Substitutions in a nanobody directed at a bacterial MmcQ/YjbR family protein

Target, an MmcQ/YjbR family DNA-binding protein: MDRITVNPLTFADVCALAATLPSVEVGTSYGTPALKVRDKAFARLWEDGTTLVLKVPFAVRDHLLASAPATYFVTDHYLGYPAVLVRLGAANTEELTPLLEEAWRQVAPKRLLQEHERLHGDSKSQPG

Starting nanobody (VHH), numbered sequentially along the chain: EVQLVESGGGLVQAGGSLRLSCVASGIMASLDLSAWYRQPPGNERDWVATIWRWQVRKADSVKGRFTVSRDNAKNTLYLQMNSLEPEDTATYYCWDRAKTIWGQGTLVTVSS

The two are predicted to dock like this:
């Protein structure tokens, strides 16, 4: 039986996935590397260098925790914050790509969101 | 907010098949991150399968037997259950990221 070994994702891999999103910049937040749009962070590397802090709505977080607990978790510190912790060693690009877009949508300015929806039109999001 | 109504459950013999439906209603009803959960009698609700855009992921216990699909024109999520086993007996619930309240679910009973 062949075992498929997935290479652990790094923050550099996360940046590459996010590069398709409008106006994404790499910077720092709380002293670690972060992805930002217009100076607002939507993802950052945790101090351990292998965990990603990613903004998500609470309902999405609850689902991720229930459906993939080996990959997604939350600590007491983040419990009241709309974010999930992602073990990059367990994550894959197919799941992480739409999560990065979701995180970006949480912080992107309205004009940038409207431009993105006009160009890519496939996503049906709630008004907001 | 999206409200979801499950249907299609019933009594079926082991080895049989059922197709569950989950109809979405509400302002801007749009199913893009949706899932099926189930609650066996006397147990907690467990994740069954997720569909996100075009990607499907399933619990190991149902892999190869269950198929998730979505019909956006009908705002409906489907769960096709084949090769049913008595261990699949549960109340089945659908979930979508826009949903805030669990529905009544639909009971599936698989007899030996």
């Amino acid at each position: 039986m062949d075992r498929i070994t997935v290479n652990p994702l790094t923050f550099a891999d996360v940046c590459a996935l996010a590069a398709t999103l409008p106006s994404v910049e790499v910077g720092t937040s709380y002293g670690t590397p972060a992805l930002k749009v217009r100076d607002k962070a939507f993802a950052r590397l945790w101090e351990d260098g292998t965990t990603l802090v990613l903004k998500v709505p609470f309902a999405v977080r609850d689902h991720l925790l229930a459906s993939a607990p080996a990959t997604y978790f939350v600590t007491d510190h983040y419990l009241g914050y709309p974010a999930v912790l992602v073990r990059l060693g367990a994550a894959n690009t197919e799941e992480l790509t739409p999560l990065l877009e979701e995180a970006w949508r949480q912080v992107a300015p309205k004009r940038l969101l409207q431009e993105h929806e006009r160009l890519h039109g496939d996503s049906k999001s709630q008004p907001g | 907010e999206v409200q979801l109504v499950e249907s299609g459950g019933g009594l079926v013999q082991a080895g049989g098949s059922l197709r569950l439906s989950c109809v979405a209603s509400g302002i801007m009803a749009s199913l893009d991150l949706s899932a099926w959960y189930r609650q066996p009698p006397g147990n907690e609700r467990d994740w069954v399968a997720t569909i996100w855009r075009w990607q499907v992921r399933k619990a190991d216990s149902v892999k190869g037997r269950f198929t998730v699909s979505r019909d956006n024109a009908k705002n409906t999520l489907y769960l096709q259950m084949n090769s049913l086993e008595p261990e699949d007996t549960a109340t089945y619930y659908c979930w979508d990221r826009a949903k805030t309240i669990w529905g009544q679910g639909t009971l599936v009973t698989v007899s030996s």

All structures and binding outcomes described here are computed predictions, not measurements.

Design 1. W52L replaces the binder's CDR2 residue Trp52, which lies against target Pro98 and Leu99. Relative to the starting nanobody, the variant is predicted to bind better, and it becomes the incumbent. Leu52 contacts target Glu95 and Pro98, and the binder shifts, losing a hydrogen bond from its Gln55 to the backbone of target Glu94. A smaller nonpolar side chain may settle more easily against this helix.

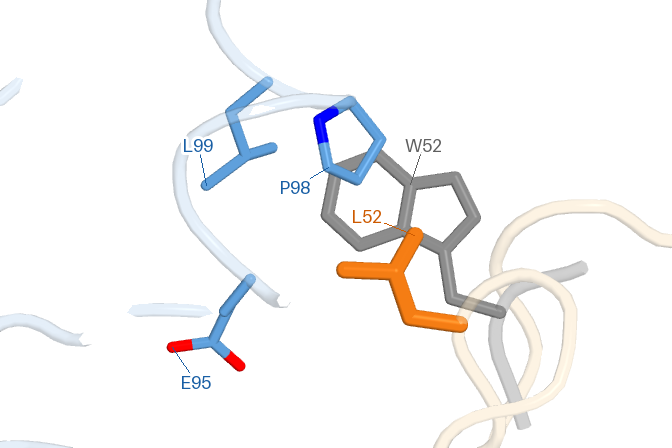
W52L beside target Glu95, Pro98 and Leu99, with the old side chain gray, the new one orange and target residues blue. In every panel, a dashed line is a polar contact in that particular model; the text goes by what most predictions agree on, which may be fewer bonds.

Design 2. T50S and W95F alter CDR2 Thr50, hydrogen-bonded to target His63, and CDR3 Trp95, which rests on target Val60 and His63. Predicted affinity falls far below the incumbent's. No reliable binding mode emerges. Both substitutions remove bulk around His63, possibly leaving it poorly enclosed, but their effects cannot be separated.

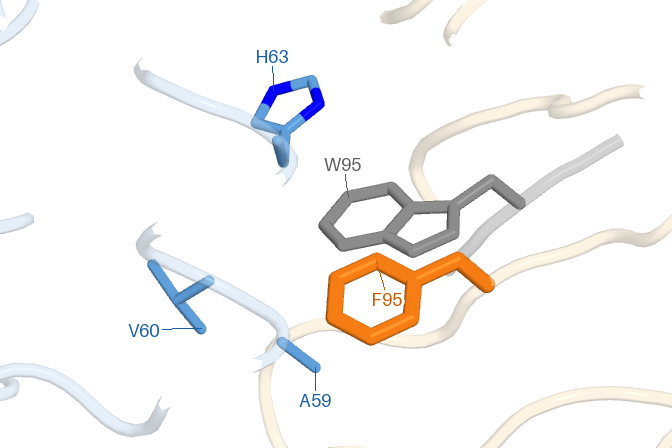
W95F with target Ala59, Val60 and His63.

Design 3. L33D and R53A replace CDR1 Leu33, which grazes target Val60 and His63, and CDR2 Arg53, which contacts target Pro98 and forms a salt bridge with Glu101. Carrying both, the binder forms a much weaker predicted interaction than the incumbent. Its placement is uncertain. A carboxylate beside nonpolar Val60, or the missing charge pair, could be responsible.

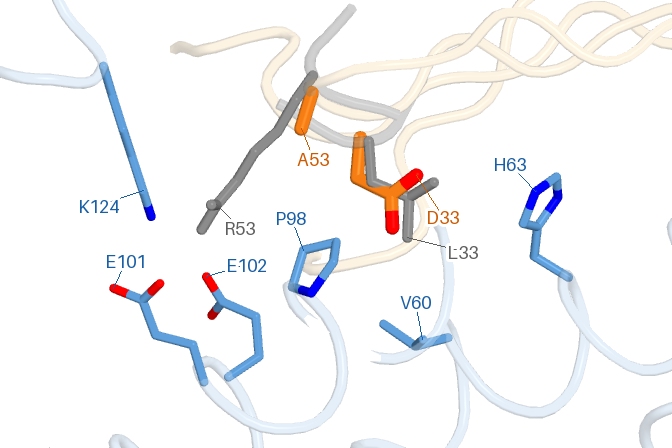
R53A and L33D, overlaid on the earlier pose, with target Val60, His63, Pro98, Glu101, Glu102 and Lys124.

Design 4. R57L replaces Arg57 in CDR2, the salt-bridge partner of target Glu95. Relative to the incumbent, the variant is expected to bind far worse. No dependable complex is obtained. Leucine has neither arginine's charge nor its reach, so this single substitution suggests that the pairing with Glu95 helps anchor the binder.

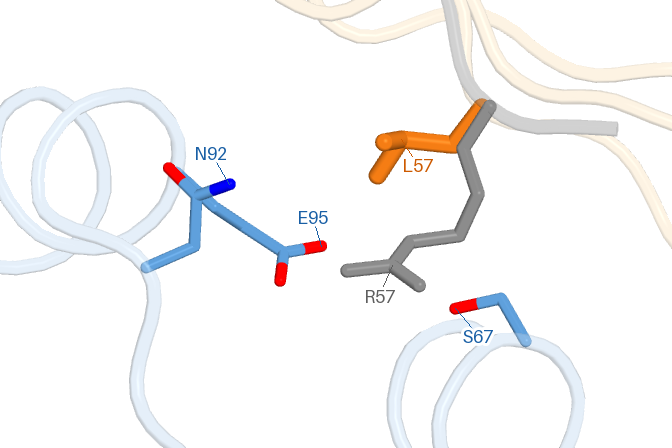
R57L with target Ser67, Asn92 and Glu95.

Design 5. S30R and Q55L change CDR1 Ser30, in marginal contact with target Lys124, and CDR2 Gln55, which lies against target Glu94. Computed affinity stands far below that of the incumbent. The binder finds no well-defined position. Leucine removes a polar group beside an acidic residue, and arginine adds positive charge near a lysine; either might contribute.

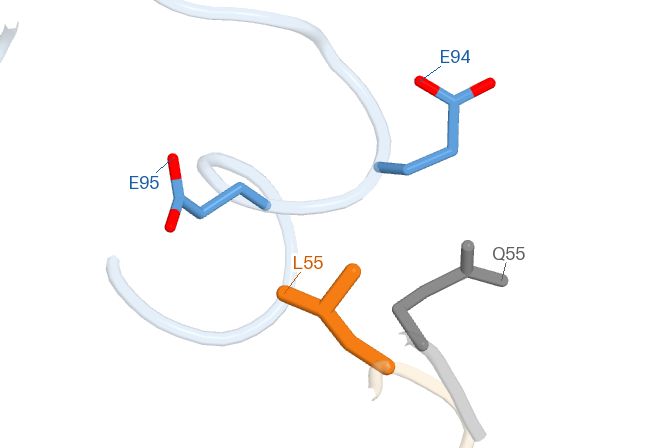
Q55L with target Glu94 and Glu95.

Design 6. S30E and W54H replace Ser30, at the fringe of target Lys124, and CDR2 Trp54, which has no persistent target contact. With these substitutions, the modelled interaction is far weaker than the incumbent's. No credible pose results, and the sparse original contacts do not explain why.

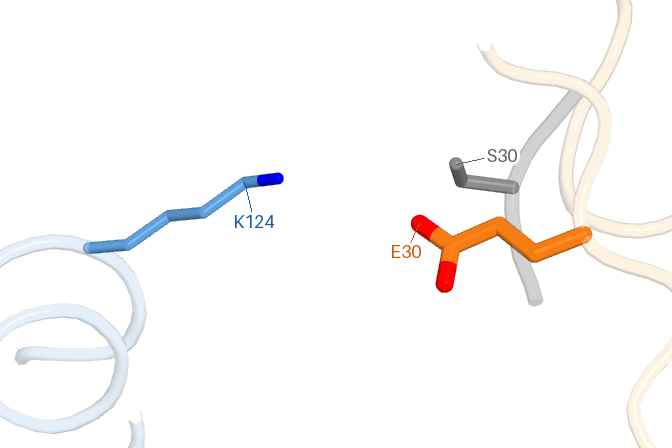
S30E with target Lys124.

Design 7. Q55L alone replaces the binder glutamine that rests on target Glu94. Compared with the incumbent, the variant is predicted to bind far worse. It again lacks a settled orientation, so Q55L suffices to account for design 5. In this sequence context, a polar group beside Glu94 appears to be needed.

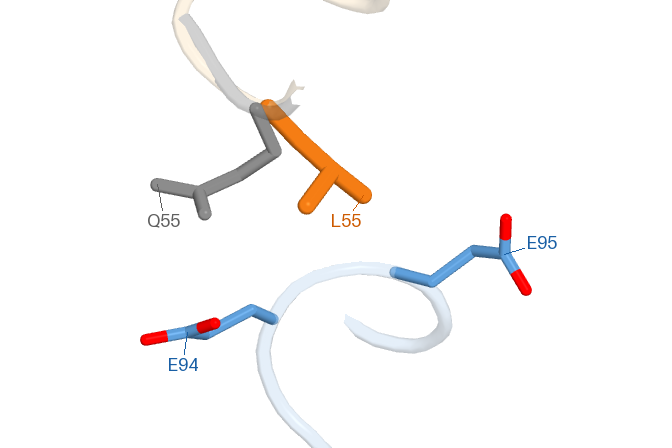
Q55L, superimposed on the earlier pose, with target Glu94 and Glu95.

Design 8. R53G and R57N remove the CDR2 arginines that pair with target Glu101 and Glu95, respectively. Expected affinity lies far below the incumbent's. The complex cannot be modelled with confidence. Loss of positive charge opposite an acidic helix is a plausible cause, consistent with design 4, although glycine may also loosen the loop.

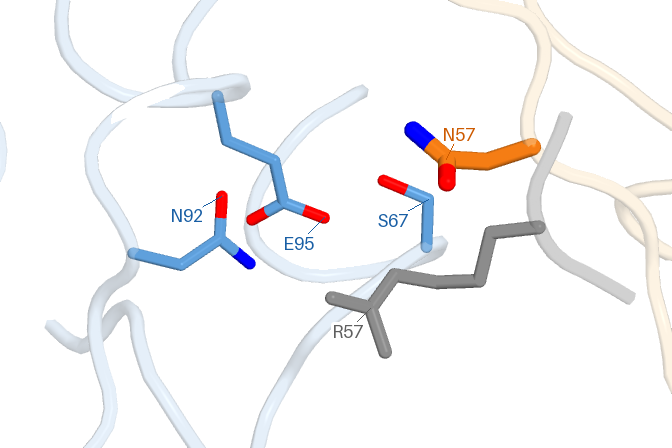
R57N with target Ser67, Asn92 and Glu95.

Design 9. D32K reverses the charge of CDR1 Asp32, which forms a salt bridge with target Lys124. Carrying D32K, the binder forms a weaker predicted interaction than the incumbent. Lys32 pairs with target Asp122 instead, and the binder moves. The new pairing apparently fails to compensate for the lost one or for the displacement.

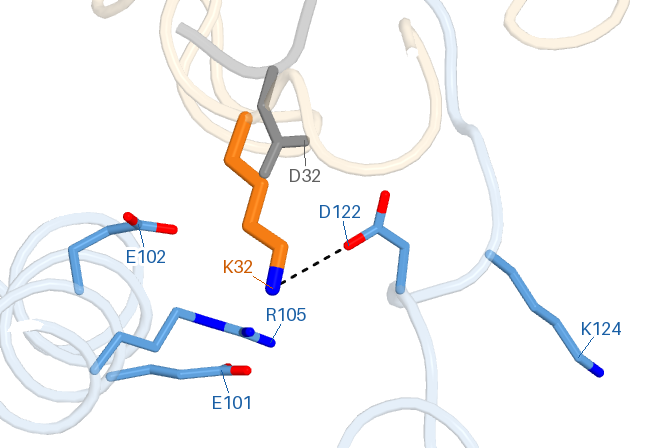
D32K with target Glu101, Glu102, Arg105, Asp122 and Lys124.

Design 10. S30D and Q55H alter Ser30, which skims target Lys124, and Gln55, which contacts target Glu94. Relative to the incumbent, the variant is expected to bind better, and both substitutions are carried forward. Asp30 remains peripheral, while His55 hydrogen-bonds to target Glu94 and lies against Glu94 and Glu95. A hydrogen-bond donor suits this acidic patch and is the likelier source of the gain, though its effect is not isolated.

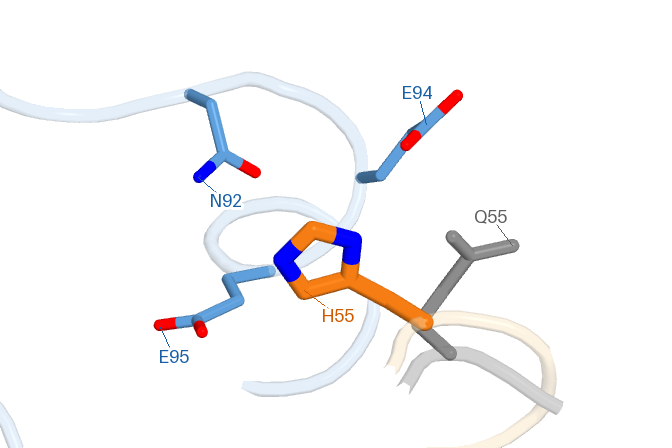
Q55H with target Asn92, Glu94 and Glu95.

Design 11. D30R and L52V replace Asp30, still only brushing target Lys124, and Leu52, which now contacts target Glu95, Pro98 and Leu99. Predicted affinity stands above the incumbent's, and this design takes its place. In a shifted pose, Val52 retains Glu95 and Pro98, while the binder's His55 loses Glu95. Arg30 approaches target Arg105, a nominally repulsive arrangement. The contacts do not readily explain the gain, although it agrees with a preference for smaller side chains at binder position 52.

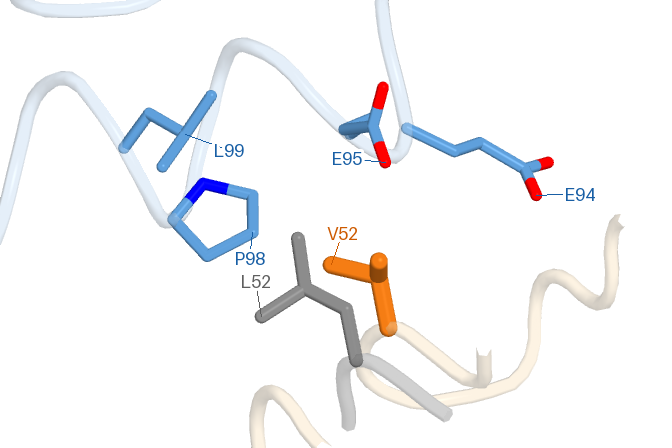
L52V with target Glu94, Glu95, Pro98 and Leu99.

Design 12. L33I and T100I change Leu33, lightly touching target Val60, His63 and Leu99, and CDR3 Thr100, lightly touching target Ala59. The resulting interaction is predicted to be far weaker than the incumbent's. Ile33 presses on target Pro98 and Leu99, and Ile100 makes no lasting contact. The binder's Arg53 loses target Pro98 and Glu101, and its Arg57 loses a hydrogen bond to target Ser67. Branching nearer the backbone at position 33 may disturb the seating of CDR2.

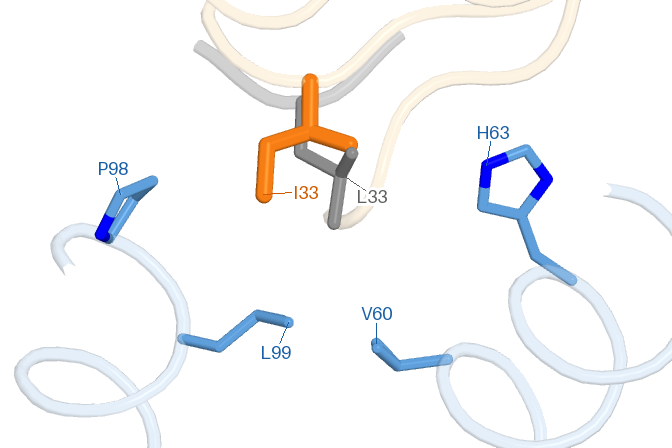
L33I with target Val60, His63, Pro98 and Leu99.

Design 13. I27H and L33V replace CDR1 Ile27, which makes no consistent target contact, and Leu33, at the edge of target Val60, His63 and Leu99. Relative to the incumbent, this variant is predicted to bind far worse. Its docking is unresolved. Valine branches as isoleucine does, again hinting that leucine's shape matters, although I27H could also affect the loop.

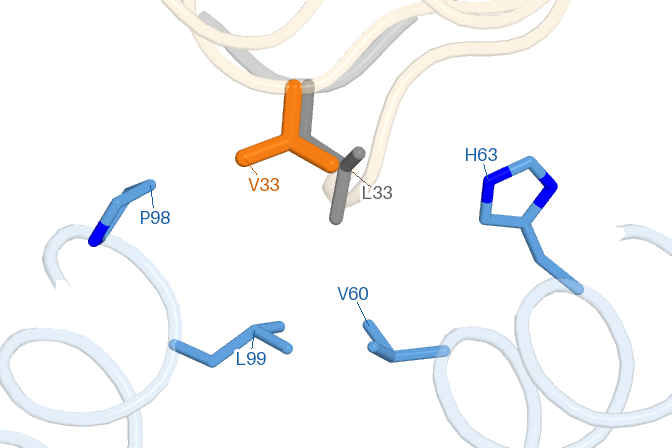
L33V with target Val60, His63, Pro98 and Leu99.

Design 14. A29S and T100V alter CDR1 Ala29, which has no stable target contact, and Thr100, which grazes target Ala59. Computed affinity is about level with that of the incumbent, which is retained. Neither new residue engages the target steadily. Tolerance of valine at binder position 100 points, indirectly, to L33I as the main liability in design 12.

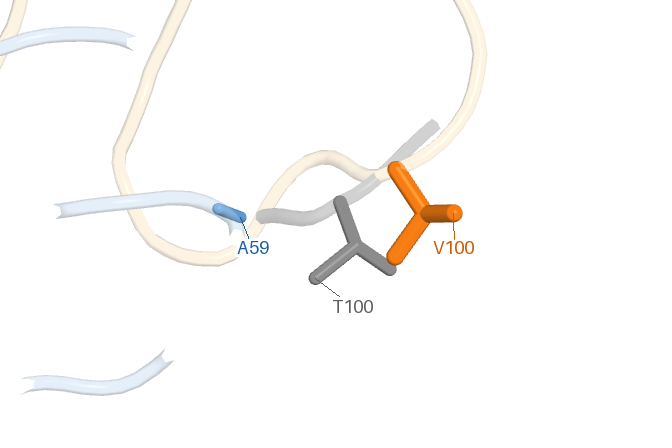
T100V with target Ala59.

Design 15. H55L and R57L replace His55, lying against target Glu94, and Arg57, which hydrogen-bonds to the side chain and backbone of target Ser67 and pairs with Glu95. Carrying both, the binder forms a far weaker modelled interaction than the incumbent. No trustworthy pose is found. Leucines can reproduce none of these polar bonds, and the result echoes designs 4 and 7.

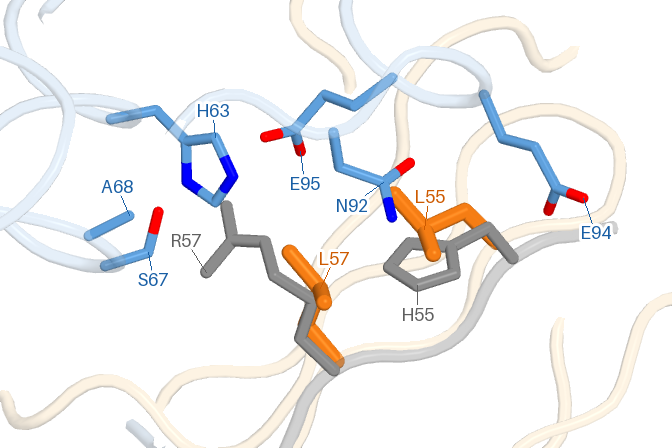
R57L and H55L, overlaid on the earlier pose, with target His63, Ser67, Ala68, Asn92, Glu94 and Glu95.

Design 16. W54T and H55L replace Trp54, without a steady target partner, and His55, which contacts target Glu94. Relative to the incumbent, the variant is predicted to bind better, and it becomes the new incumbent. Thr54 hydrogen-bonds to target Glu94 through both side chain and backbone, while Leu55 lies against target Asn92 and Glu95. As the pose shifts, binder Leu33, Arg53 and Arg57 gain contacts with target Leu99, Glu94 and Ala68, respectively. Binder Tyr37 loses packing against target His63, Thr50 its hydrogen bond to His63, and Arg53 its contact with target Pro98. Threonine may take over the polar role at Glu94, which would explain why Leu55 is now accommodated.

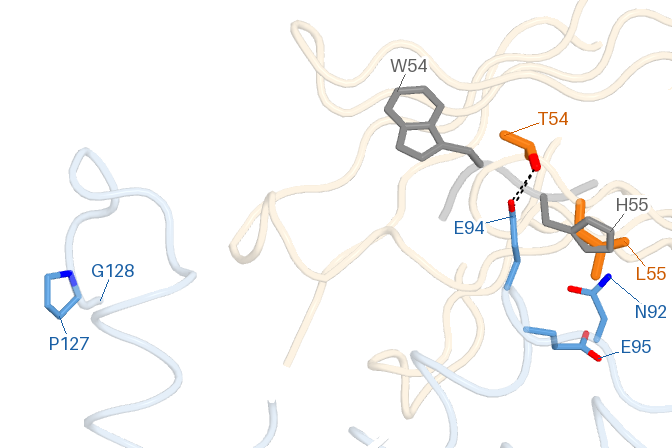
H55L and W54T with target Asn92, Glu94, Glu95, Pro127 and Gly128.

Design 17. W95K replaces the CDR3 tryptophan that covers target Val60 and His63. Predicted affinity drops far below the incumbent's. The binder has no convincing placement. A slender, charged lysine presumably cannot supply the broad aromatic surface that this patch favors.

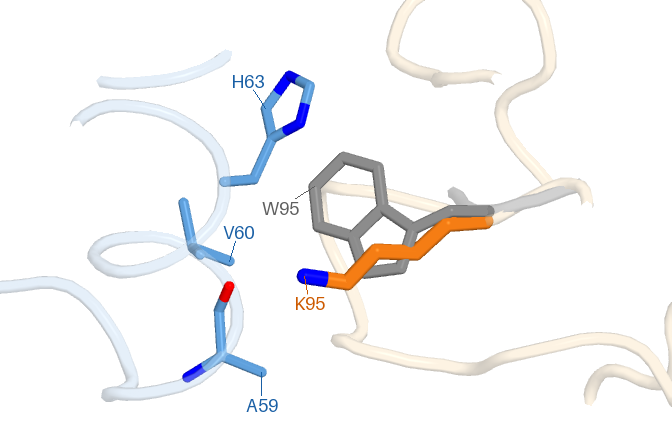
W95K, superimposed on the earlier pose, with target Ala59, Val60 and His63.

Design 18. W95R and R97Y change Trp95, on target Val60 and His63, and CDR3 Arg97, which contacts target Pro98 and forms salt bridges with Glu101 and Glu102. The computed interaction is much weaker than the incumbent's. No reliable complex forms in the model. Charge moves from an acidic site to a largely nonpolar one, and either substitution could be damaging.

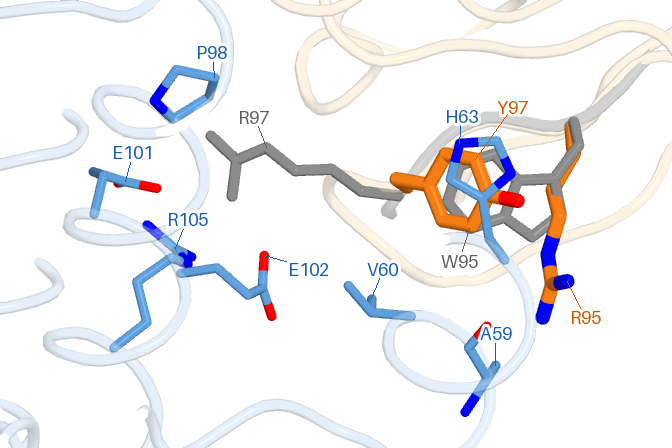
R97Y and W95R, overlaid on the earlier pose, with target Ala59, Val60, His63, Pro98, Glu101, Glu102 and Arg105.

Design 19. R97F alone replaces the binder arginine that lies on target Pro98 and pairs with Glu101 and Glu102. Relative to the incumbent, the variant is expected to bind far worse. Phe97 contacts target Val60 and Leu99 instead, and the binder's Leu33 loses Leu99. Nonpolar packing seems a poor exchange for the salt bridges.

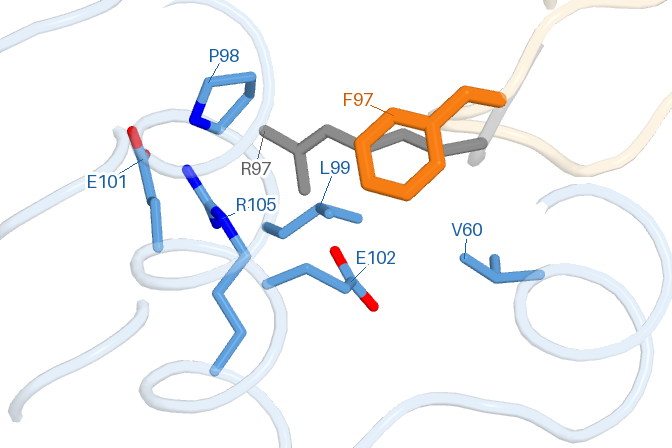
R97F with target Val60, Pro98, Leu99, Glu101, Glu102 and Arg105.

Design 16 is the best overall. It differs from the starting nanobody by S30R, W52V, W54T and Q55L, and is predicted to bind far better, with a confidently modelled interface.

Final sequence: EVQLVESGGGLVQAGGSLRLSCVASGIMARLDLSAWYRQPPGNERDWVATIVRTLVRKADSVKGRFTVSRDNAKNTLYLQMNSLEPEDTATYYCWDRAKTIWGQGTLVTVSS

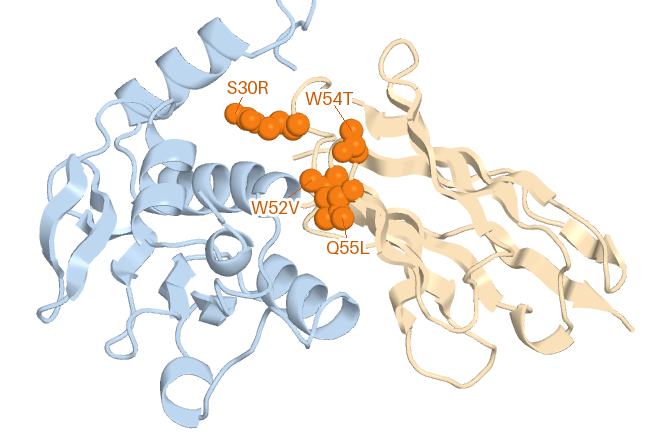
The final complex, with the target pale blue, the binder pale orange and side chains that differ from the start as orange spheres.

The predictions favor a binder that meets the target's acidic helix with positive charge: Arg57 opposite target Glu95, and Arg97 opposite target Glu101 and Glu102. Target Glu94 appears to need a polar partner, supplied by Thr54, and a compact nonpolar residue such as Val52 suits the surface at target Pro98. On the other helix, the models favor Trp95 over target Val60 and His63, supported by Thr50 and framework Tyr37 at His63 and by framework Trp47 at target Ser67. Leu33, beside target Leu99, and Arg53, beside target Glu94 and Thr97, are best retained, although neither was varied alone.

The predictions disfavor nonpolar replacements for Arg57 or Arg97, charge at binder position 95, reversal of the charge of Asp32, and leucine at position 55 without an accompanying change such as W54T. Binder positions 29 and 100 appear to tolerate conservative substitution.